Antibody Fv design against a DUF2917 family protein

An arginine on one of the target's strands forms the only salt bridge with the starting binder, an antibody Fv. The target is a DUF2917 family protein from Betaproteobacteria, possibly just one domain of it. All structures and outcomes here are computed predictions, and none has been tested by experiment.

Target sequence: MSTCREMTLRDGEILSLSHARGREITVLAGRLWITEEASNDDVWLEAGQHANLSGDGLAVIESVGASCVEIH

Starting Fv: VH: DVQLKQSGSSLVQPSQSLSVTCTVSGFSLTEYDVHWVRQSPGKGLEWLGVIYSQDATEYNAAFISRLSITKDNSKSQVFFKMNSLQARDTAIYYCARFKDLFMDGDAIDYWGQGTSVTVSS VL: DIQVTQTPSSLSASLGGKVTITCKTSQDVSNYLAWYQHKPGKGPRLLIHYASTLQPGIPSRFSGSGSGRDYSFSISNLEPEDIATYYCLQDGYVRTFGGGTKLEIK

Structure prediction before any mutation:
Amino acid sequence: MSTCREMTLRDGEILSLSHARGREITVLAGRLWITEEASNDDVWLEAGQHANLSGDGLAVIESVGASCVEIH
Amino acid sequence: DVQLKQSGSSLVQPSQSLSVTCTVSGFSLTEYDVHWVRQSPGKGLEWLGVIYSQDATEYNAAFISRLSITKDNSKSQVFFKMNSLQARDTAIYYCARFKDLFMDGDAIDYWGQGTSVTVSS
Amino acid sequence: DIQVTQTPSSLSASLGGKVTITCKTSQDVSNYLAWYQHKPGKGPRLLIHYASTLQPGIPSRFSGSGSGRDYSFSISNLEPEDIATYYCLQDGYVRTFGGGTKLEIK
């Protein structure tokens, strides 16, 4: 198994990202729960998926299980 | 070449906020993470949080409700703000560039000079 | 959160002697554990990273070992400059410092 070289998150670990508009989150392994201040819809990402963030404010990214994540 | 230089206050009244600016040189905030650590009398070192090169932040759970770390990449500045200080928050506060154990290369470990903060009773 | 138990909390040793400090983690940290030296009035100084890799410029009398949840740090041929507080730091899951070990040399 390759070691995660991007961002390794443990179960329940939370990242905050301000000024999220235009940023892309890619899940290389694991699963993420993403919420944005300006959005009523939560986003679930699984390994191999990505999402483009569209809100002007805060995005909160929670790891469900261990995960490996890229933020562009 | 690599330096982290800190500003900030040294005496804070209870319930007030601490603001510290960490100005870095010799590296880009778009390539390296900056961490915040404090040393309190009797408790030793505590990791407080990080702002990642990708701009995301992560906080020690005990501090998340009152801690905010932001940065301005173009000014090479990282901003640390902690609210609602009490006597137990008396400490020396550091910004640092820790070794990223997932990255290639030698361990590179650089610390700011520290900001001594006393919370009066 | 990962708990890190560092022992002993203090110790006293003779010049030229050897000391060993341990850190135990509540979970396997896969050798993502570092050792720091901290002297009053200065920022912490990295000695060892990845459990056993000596930082460039650090004397070989400093050493680290261990794996999984159990890590050890030793100083041989103790010198007066080694008077300091020593900390481990796990970096496998967020970051947690050990409680520190205050070293005195007689």
């Amino acid at each position: 198994m390759s070691t995660c070289r991007e961002m390794t998150l443990r179960d329940g670990e939370i990242l905050s990202l301000s000024h999220a508009r235009g940023r892309e989150i890619t899940v290389l392994a694991g699963r993420l729960w993403i919420t944005e201040e300006a959005s009523n819809d939560d986003v679930w990402l699984e390994a191999g998926q990505h999402a483009n963030l569209s809100g002007d404010g805060l995005a909160v990214i929670e790891s469900v299980g261990a995960s490996c994540v890229e933020i562009h | 070449d690599v330096q982290l230089k800190q500003s900030g206050s040294s005496l804070v009244q209870p319930s007030q906020s601490l603001s510290v600016t960490c100005t870095v040189s010799g590296f880009s905030l778009t390539e390296y993470d900056v961490h915040w650590v404090r040393q309190s009398p009797g408790k030793g070192l505590e990791w407080l949080g990080v702002i990642y090169s990708q701009d995301a932040t992560e906080y020690n759970a005990a501090f998340i409700s009152r801690l905010s770390i932001t940065k301005d990449n173009s000014k090479s500045q990282v901003f640390f703000k902690m609210n609602s200080l009490q006597a137990r928050d008396t400490a020396i506060y550091y910004c640092a560039r820790f070794k990223d154990l997932f990255m290639d290369g030698d361990a590179i470990d650089y610390w700011g000079q520290g900001t001594s903060v006393t919370v009066s009773s | 959160d990962i708990q890190v138990t560092q022992t002993p909390s203090s110790l006293s040793a003779s010049l030229g002697g050897k000391v060993t400090i341990t850190c135990k983690t509540s979970q396997d940290v896969s050798n993502y554990l570092a050792w720091y030296q901290h002297k009053p009035g200065k920022g912490p100084r990295l000695l060892i990273h990845y459990a056993s890799t000596l930082q460039p410029g650090i004397p070989s009398r400093f050493s680290g070992s261990g794996s999984g949840r159990d890590y050890s740090f030793s100083i041989s041929n103790l010198e007066p400059e080694d008077i300091a507080t020593y900390y481990c730091l796990q970096d496998g899951y967020v970051r947690t410092f050990g409680g520190g070990t205050k070293l005195e040399i007689k």

Numbering runs sequentially along each chain. Binder residues are marked HC (heavy chain) or LC (light chain), and unmarked residues belong to the target. Each candidate is made from, and compared with, the best design so far, called the parent.

At the start, CDR-H2 lies along the target's strands, covering M7, L15 and I71, pairing HC D55 with the arginine, R23, and placing HC E58 near E13. CDR-L3 meets E13 and the loop residue R10.

If we introduce HC Q54W/D55V/A56Y/D104W, we see much looser predicted binding. In the parent, HC Q54 rests against M7 and I71 with a backbone hydrogen bond to R23, HC D55 pairs with R23, and HC A56 touches L15. HC D104, in CDR-H3, has no lasting contact. The candidate has no reliable pose. Crowding and the lost charge pair are both plausible causes, but the edits cannot be separated.

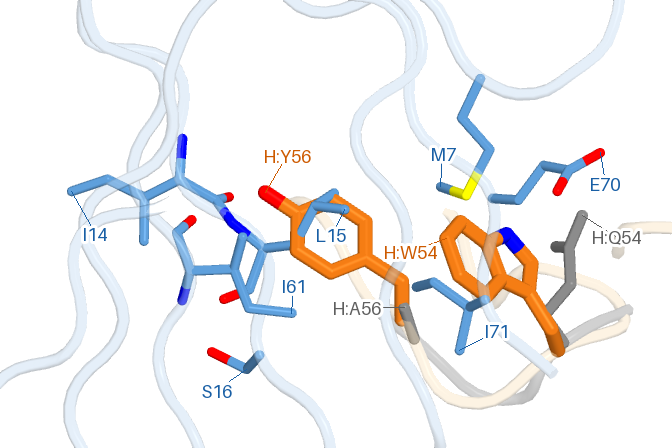
HC Q54W/A56Y laid onto the parent's pose near M7, L15 and I71, with old side chains gray, new ones orange and target residues blue. Only one of the repeated predictions is pictured each time, with dashes for its possible hydrogen bonds; the text counts only contacts that most of the models share.

Carrying HC Y52F/D104S and LC Y93K/V94W, the binder is expected to attach about as firmly as the parent. HC F52 keeps the tyrosine's contacts with M7 and L15, suggesting that the ring suffices here, and HC S104 stays clear of the target. The LC edits trade packing on R10 and E13 for glancing contacts. Elsewhere, LC D91 gains a backbone hydrogen bond to R10, LC R95 brings a like charge near R10, and HC E58 leaves L15.

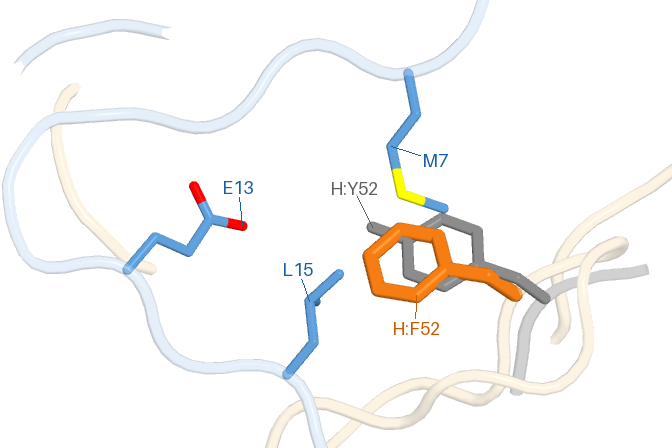
HC Y52F beside M7, E13 and L15.

Set against the parent, HC D55I is predicted to underperform by a wide margin. Isoleucine cannot form the aspartate's salt bridge with R23, and the complex cannot be placed with confidence. This parent may depend on that charge pair, or may accommodate a branched side chain poorly here.

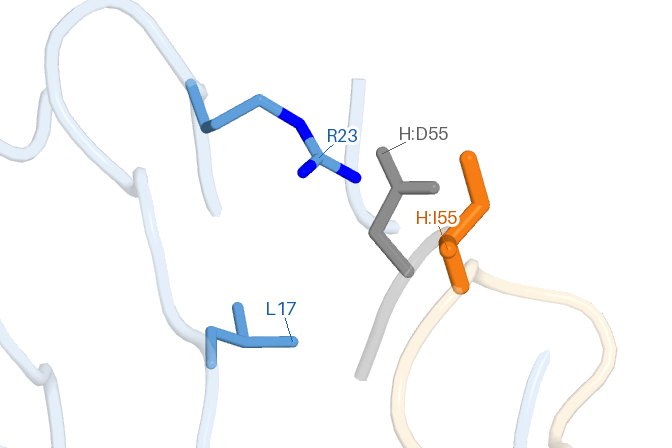
HC D55I near L17 and R23.

Introducing HC Q54Y sharply lowers predicted binding. The glutamine fits against M7 and I71 while making its backbone hydrogen bond to R23, but with tyrosine no dependable pose emerges. Although aromatic rings often suit nonpolar surfaces, this spot probably needs something slimmer and more flexible.

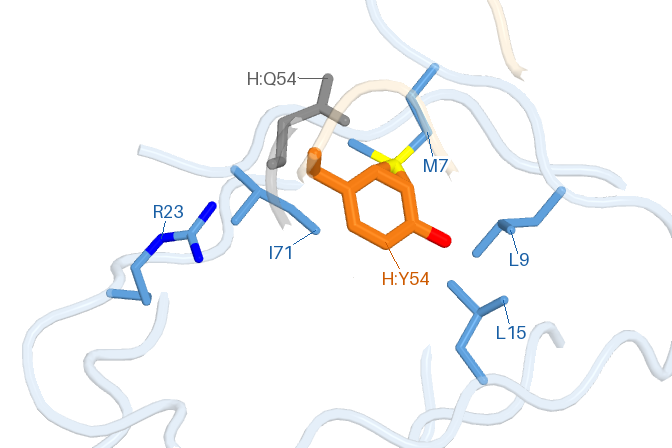
HC Q54Y among M7, L15, R23 and I71.

The takeaway for HC Y52F/A56N with LC G92V/Y93R is that modelled binding deteriorates greatly. The original HC residues cover M7 and L15, while LC G92 and LC Y93 hold R10 by a backbone hydrogen bond and by packing. No pose is trustworthy afterward. HC Y52F has been tolerated in other company, so suspicion falls on the rest: a polar amide against L15, a more constrained backbone, and one arginine facing another.

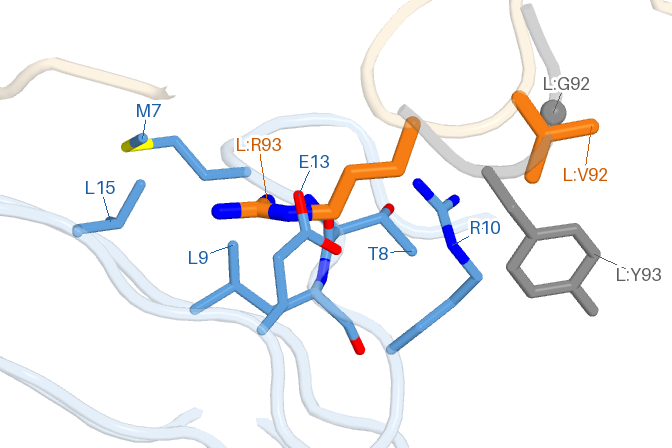
LC G92V/Y93R laid onto the parent's pose near L9, R10 and E13.

If we introduce HC Y52Q, predicted binding becomes far looser. The ring that lies on M7 and L15 gives way to a narrow polar side chain, and the binder finds no convincing position. Since phenylalanine keeps both contacts, the likely requirement is a broad nonpolar face.

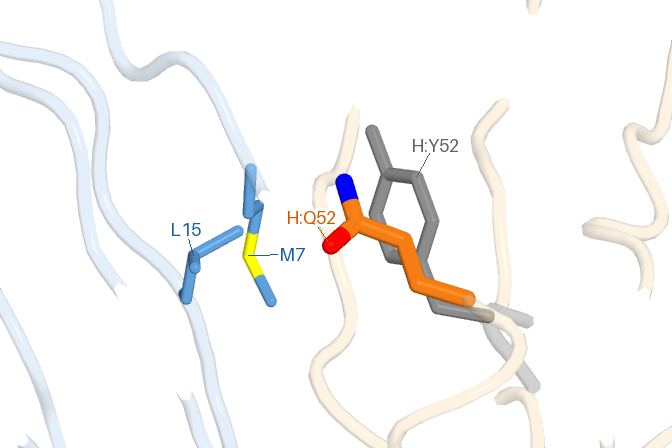
HC Y52Q beside M7 and L15.

Carrying HC F102V, the binder should attach with roughly equal firmness, according to the prediction. This CDR-H3 phenylalanine only grazes C4, R5 and T8, and valine makes no lasting contact. The ring apparently contributes little in this parent.

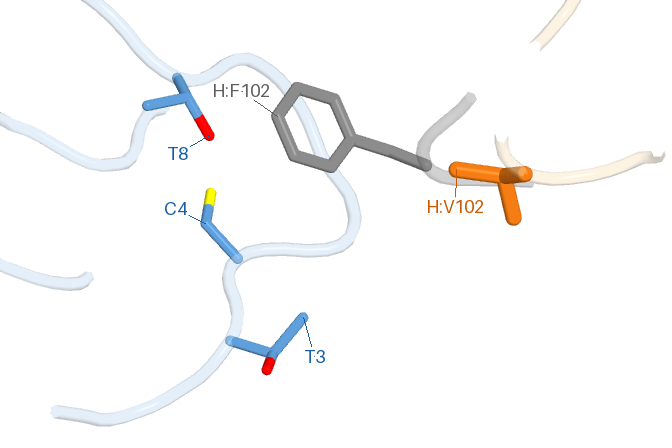
HC F102V near T3, C4 and T8.

Against the parent, HC A56N/T57S/E58Q/M103E falls far short in predicted binding. In the parent, HC A56 touches L15, HC T57 bonds to S16 backbone to backbone, HC E58 lies on E13 and L15, and HC M103 brushes R5. The candidate has no reliable pose. Glutamine removes the like charge near E13, but any benefit is hidden among the accompanying edits.

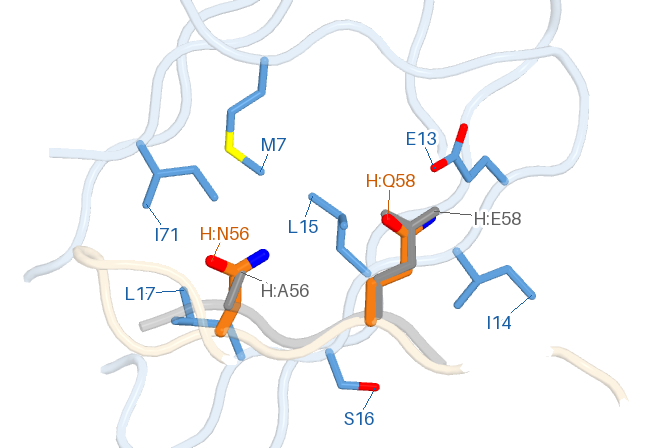
HC A56N/E58Q laid onto the parent's pose along E13, I14, L15 and S16.

Introducing HC Y52F/A56R with LC Y93I/V94I greatly reduces expected binding. These positions originally pack against M7, L15, R10 and E13, and the new arrangement is too uncertain to read. A long, charged arginine replacing the alanine on L15 is a plausible culprit, though it is not tested alone.

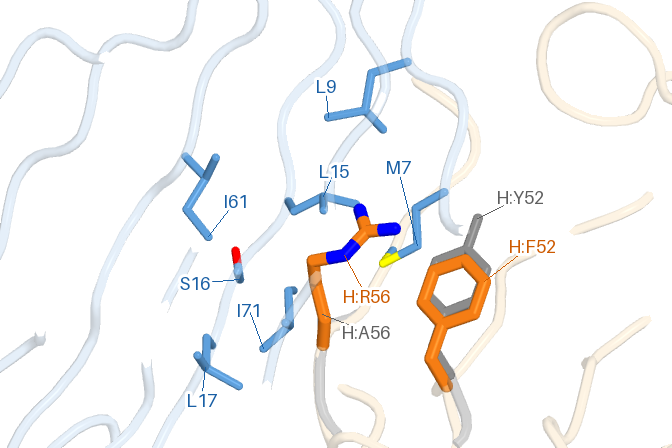
HC Y52F/A56R laid onto the parent's pose near M7, L15 and L17.

For HC A56V/F102I with LC Y93N/V94L, the takeaway is a steep drop in computed binding. The edits alter the packing on L15, R10 and E13, along with a marginal CDR-H3 contact, and leave no credible pose. Even valine may be too large at HC 56, but the loss of the LC Y93 ring could equally be responsible.

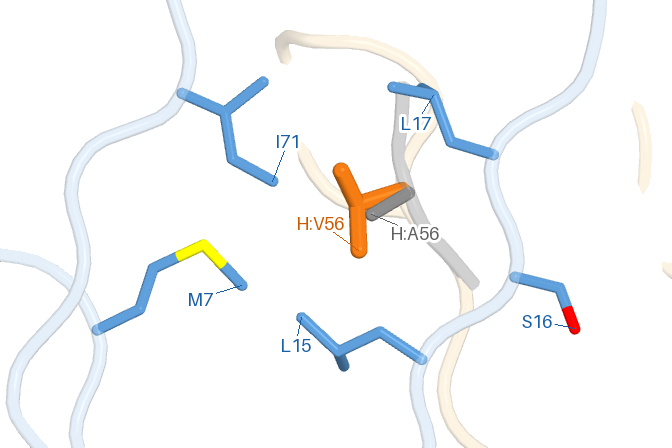
HC A56V laid onto the parent's pose near M7, L15 and L17.

If we introduce HC F102K with LC G92V/Y93R/V94I, we see much weaker binding in the prediction. The parent's CDR-L3 contacts with R10 and E13 give way to an unsettled complex. Two added positive charges near a target loop bearing R5 and R10 may be unfavorable, as may replacing the flexible glycine.

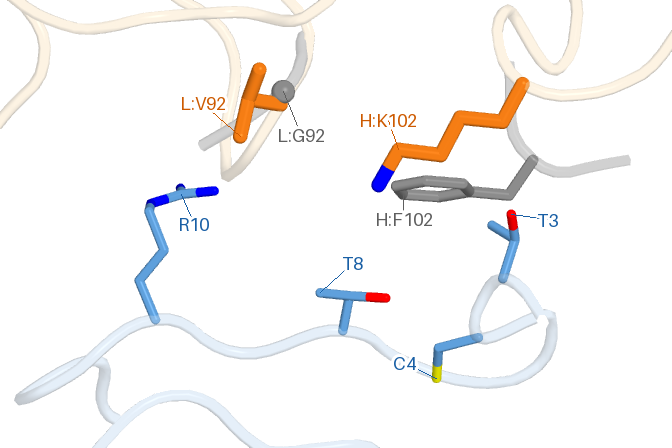
HC F102K and LC G92V laid onto the parent's pose near C4, T8 and R10.

Carrying HC E58S, the binder is predicted to attach far more firmly. The glutamate packs against E13 and L15, putting two negative charges close together. Serine still touches E13 but now hydrogen bonds to it and to the backbone of I14, so a likely repulsion becomes an attraction. HC Y52 also gains a hydrogen bond to E13, HC A56 reaches L17, and LC D91 gains a backbone hydrogen bond to R10. This candidate becomes the parent.

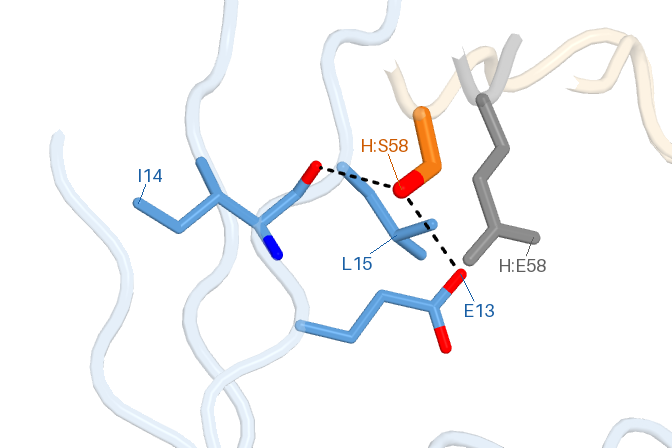
HC E58S beside E13, I14 and L15.

Compared with this parent, HC D55S/S58G with LC D91S/G92L is expected to perform much worse. HC S55 loses the salt bridge with R23, and HC G58, lacking a hydroxyl, merely skims I14 and L15. LC S91 keeps the backbone hydrogen bond to R10 but loses the aspartate's salt bridge, while LC L92 stays as peripheral as the glycine. HC Y52 picks up L9, but HC A56 leaves L17, and LC R95 loses both its packing on R10 and its salt bridge with E13. The combined loss of polar contacts probably explains the decline.

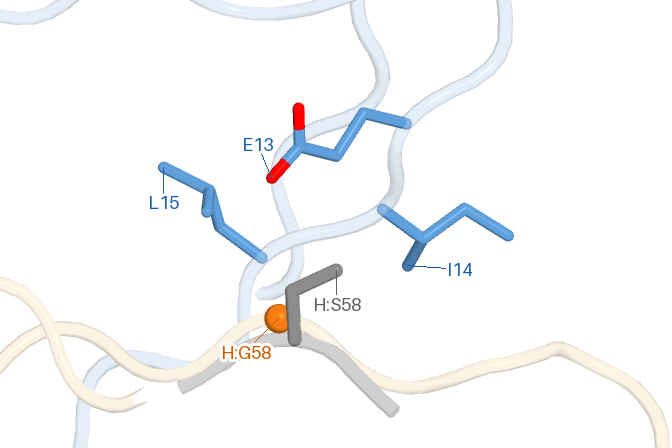
HC S58G beside E13, I14 and L15.

Introducing HC V50P/D55L/T57V/M103K leaves predicted binding essentially intact. HC P50 gives up a faint contact with E13, and HC L55 only grazes L17 and R23. HC V57 preserves the bond to S16, which needs only backbone atoms. HC K103 replaces light contacts with C4 and R5 by a hydrogen bond to the E6 backbone. HC Y59 gains S16, while HC A56 loses L17 and LC R95 loses R10 and E13. The R23 salt bridge is thus dispensable in this combination, perhaps because HC S58 is present or the gains compensate. The parent is retained.

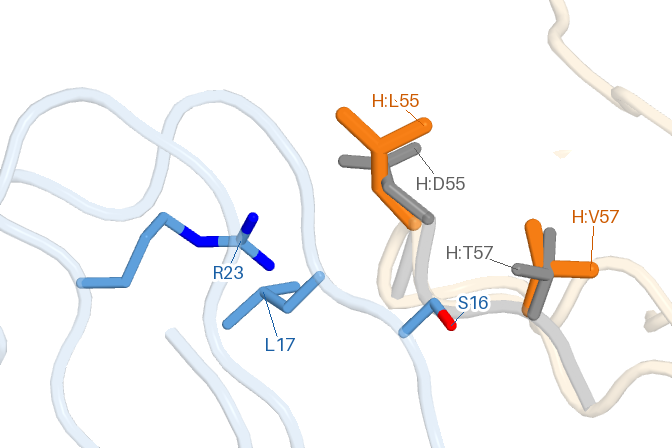
HC D55L/T57V near S16, L17 and R23.

The takeaway for HC T30S/F102L/D104E/I108K is that predicted binding improves. In CDR-H3, HC L102 keeps the packing on T8 and R10 that the phenylalanine makes in this parent, but releases M1. HC E104, one carbon longer than aspartate, reaches R5 and forms a new salt bridge. HC 30, in CDR-H1, and HC 108 make no lasting contact before or after. No single edit can be credited, and all four pass into the new parent.

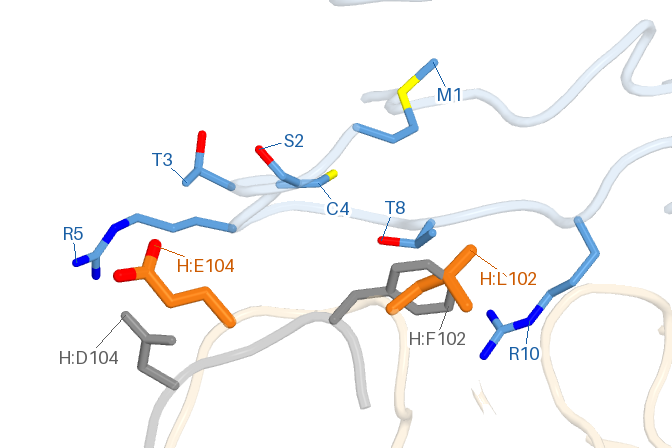
HC F102L/D104E near M1, R5, T8 and R10.

If we introduce HC E31D, modelled binding stays about level. Neither acid at this CDR-H1 position has a lasting contact with the target. HC T57 gains a hydrogen bond to the S16 backbone with no evident benefit, and the edit is not kept.

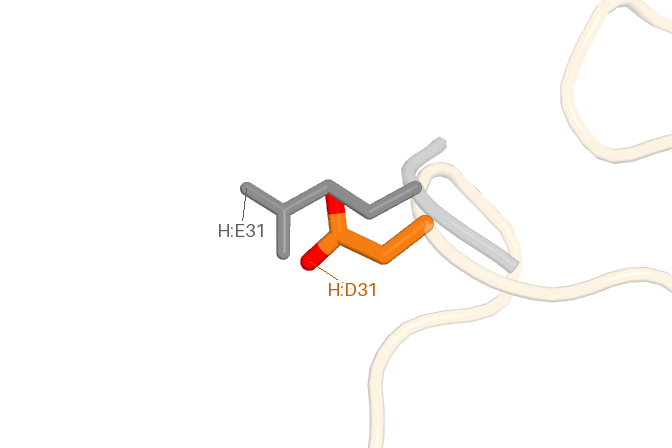
HC E31D, with no target residue close enough to draw.

Carrying HC L102D, the binder is expected to attach less firmly. Leucine packs on T8 and R10, whereas aspartate only brushes S2, C4 and T8, and HC D100 loses its salt bridge with R10. Since valine was tolerated here in an earlier parent, the cost may come from adding a charge that unsettles the loop as well as from lost packing.

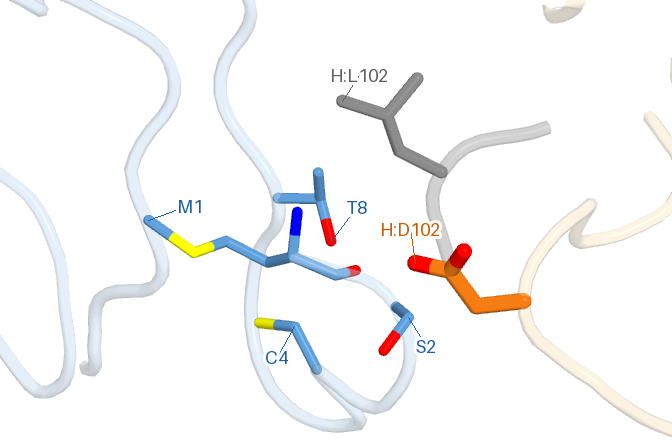
HC L102D near S2, C4 and T8, with the parent laid onto the new pose.

Set against the parent, HC E104Q roughly matches it in predicted binding and is not adopted. The neutral amide loses the salt bridge with R5 and makes no lasting contact in its place. That bridge therefore seems to add little, and is unlikely to explain the earlier CDR-H3 candidate's gain by itself.

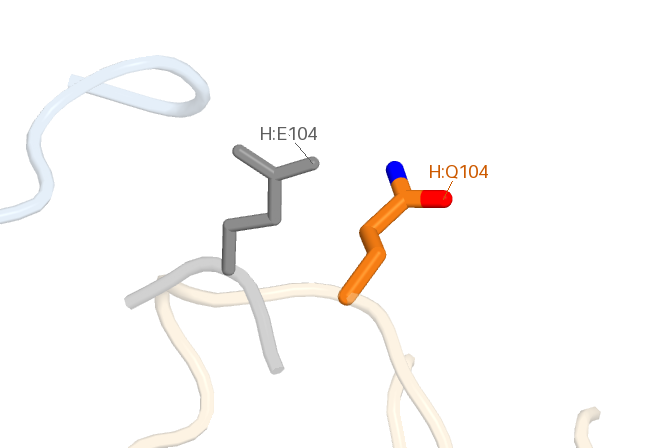
HC E104Q, with the parent laid onto the new pose and no target residue close enough to draw.

The best design overall carries HC T30S/E58S/F102L/D104E/I108K and an unchanged LC. Its interface is modelled with confidence, and it is predicted to bind far better than the starting Fv.

Final Fv: VH: DVQLKQSGSSLVQPSQSLSVTCTVSGFSLSEYDVHWVRQSPGKGLEWLGVIYSQDATSYNAAFISRLSITKDNSKSQVFFKMNSLQARDTAIYYCARFKDLLMEGDAKDYWGQGTSVTVSS VL: DIQVTQTPSSLSASLGGKVTITCKTSQDVSNYLAWYQHKPGKGPRLLIHYASTLQPGIPSRFSGSGSGRDYSFSISNLEPEDIATYYCLQDGYVRTFGGGTKLEIK

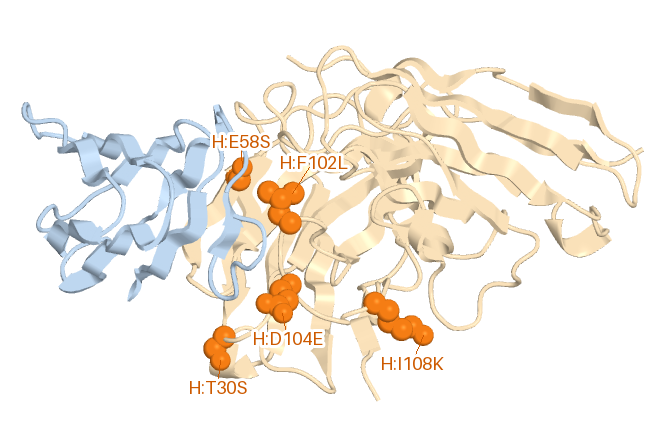
The whole final complex, with the target pale blue, the binder pale orange and side chains that differ from the start as orange spheres.

The predictions favor a binder anchored by CDR-H2 along the target's strands. They point to an aromatic ring at HC 52 over M7 and L15, a slim glutamine at HC 54 against M7 and I71, and a backbone bond from HC 57 to S16. The clearest gain comes from a small hydrogen bond donor, serine, at HC 58 facing E13. Aspartate at HC 55 is the safer partner for R23, though not always required. Alanine is the cautious choice at HC 56, as is glycine at LC 92, since every candidate replacing either fares poorly, always alongside other edits.

Around the target's loops, the favored design pairs R10 with the acids HC D100 and LC D91, covers T8 and R10 with a nonpolar residue at HC 102, and bridges nearby E13 with LC R95. The charge at HC 104 appears optional. The predictions argue against an acid facing E13, a polar replacement for the HC 52 ring, a bulky ring at HC 54, and aspartate at HC 102.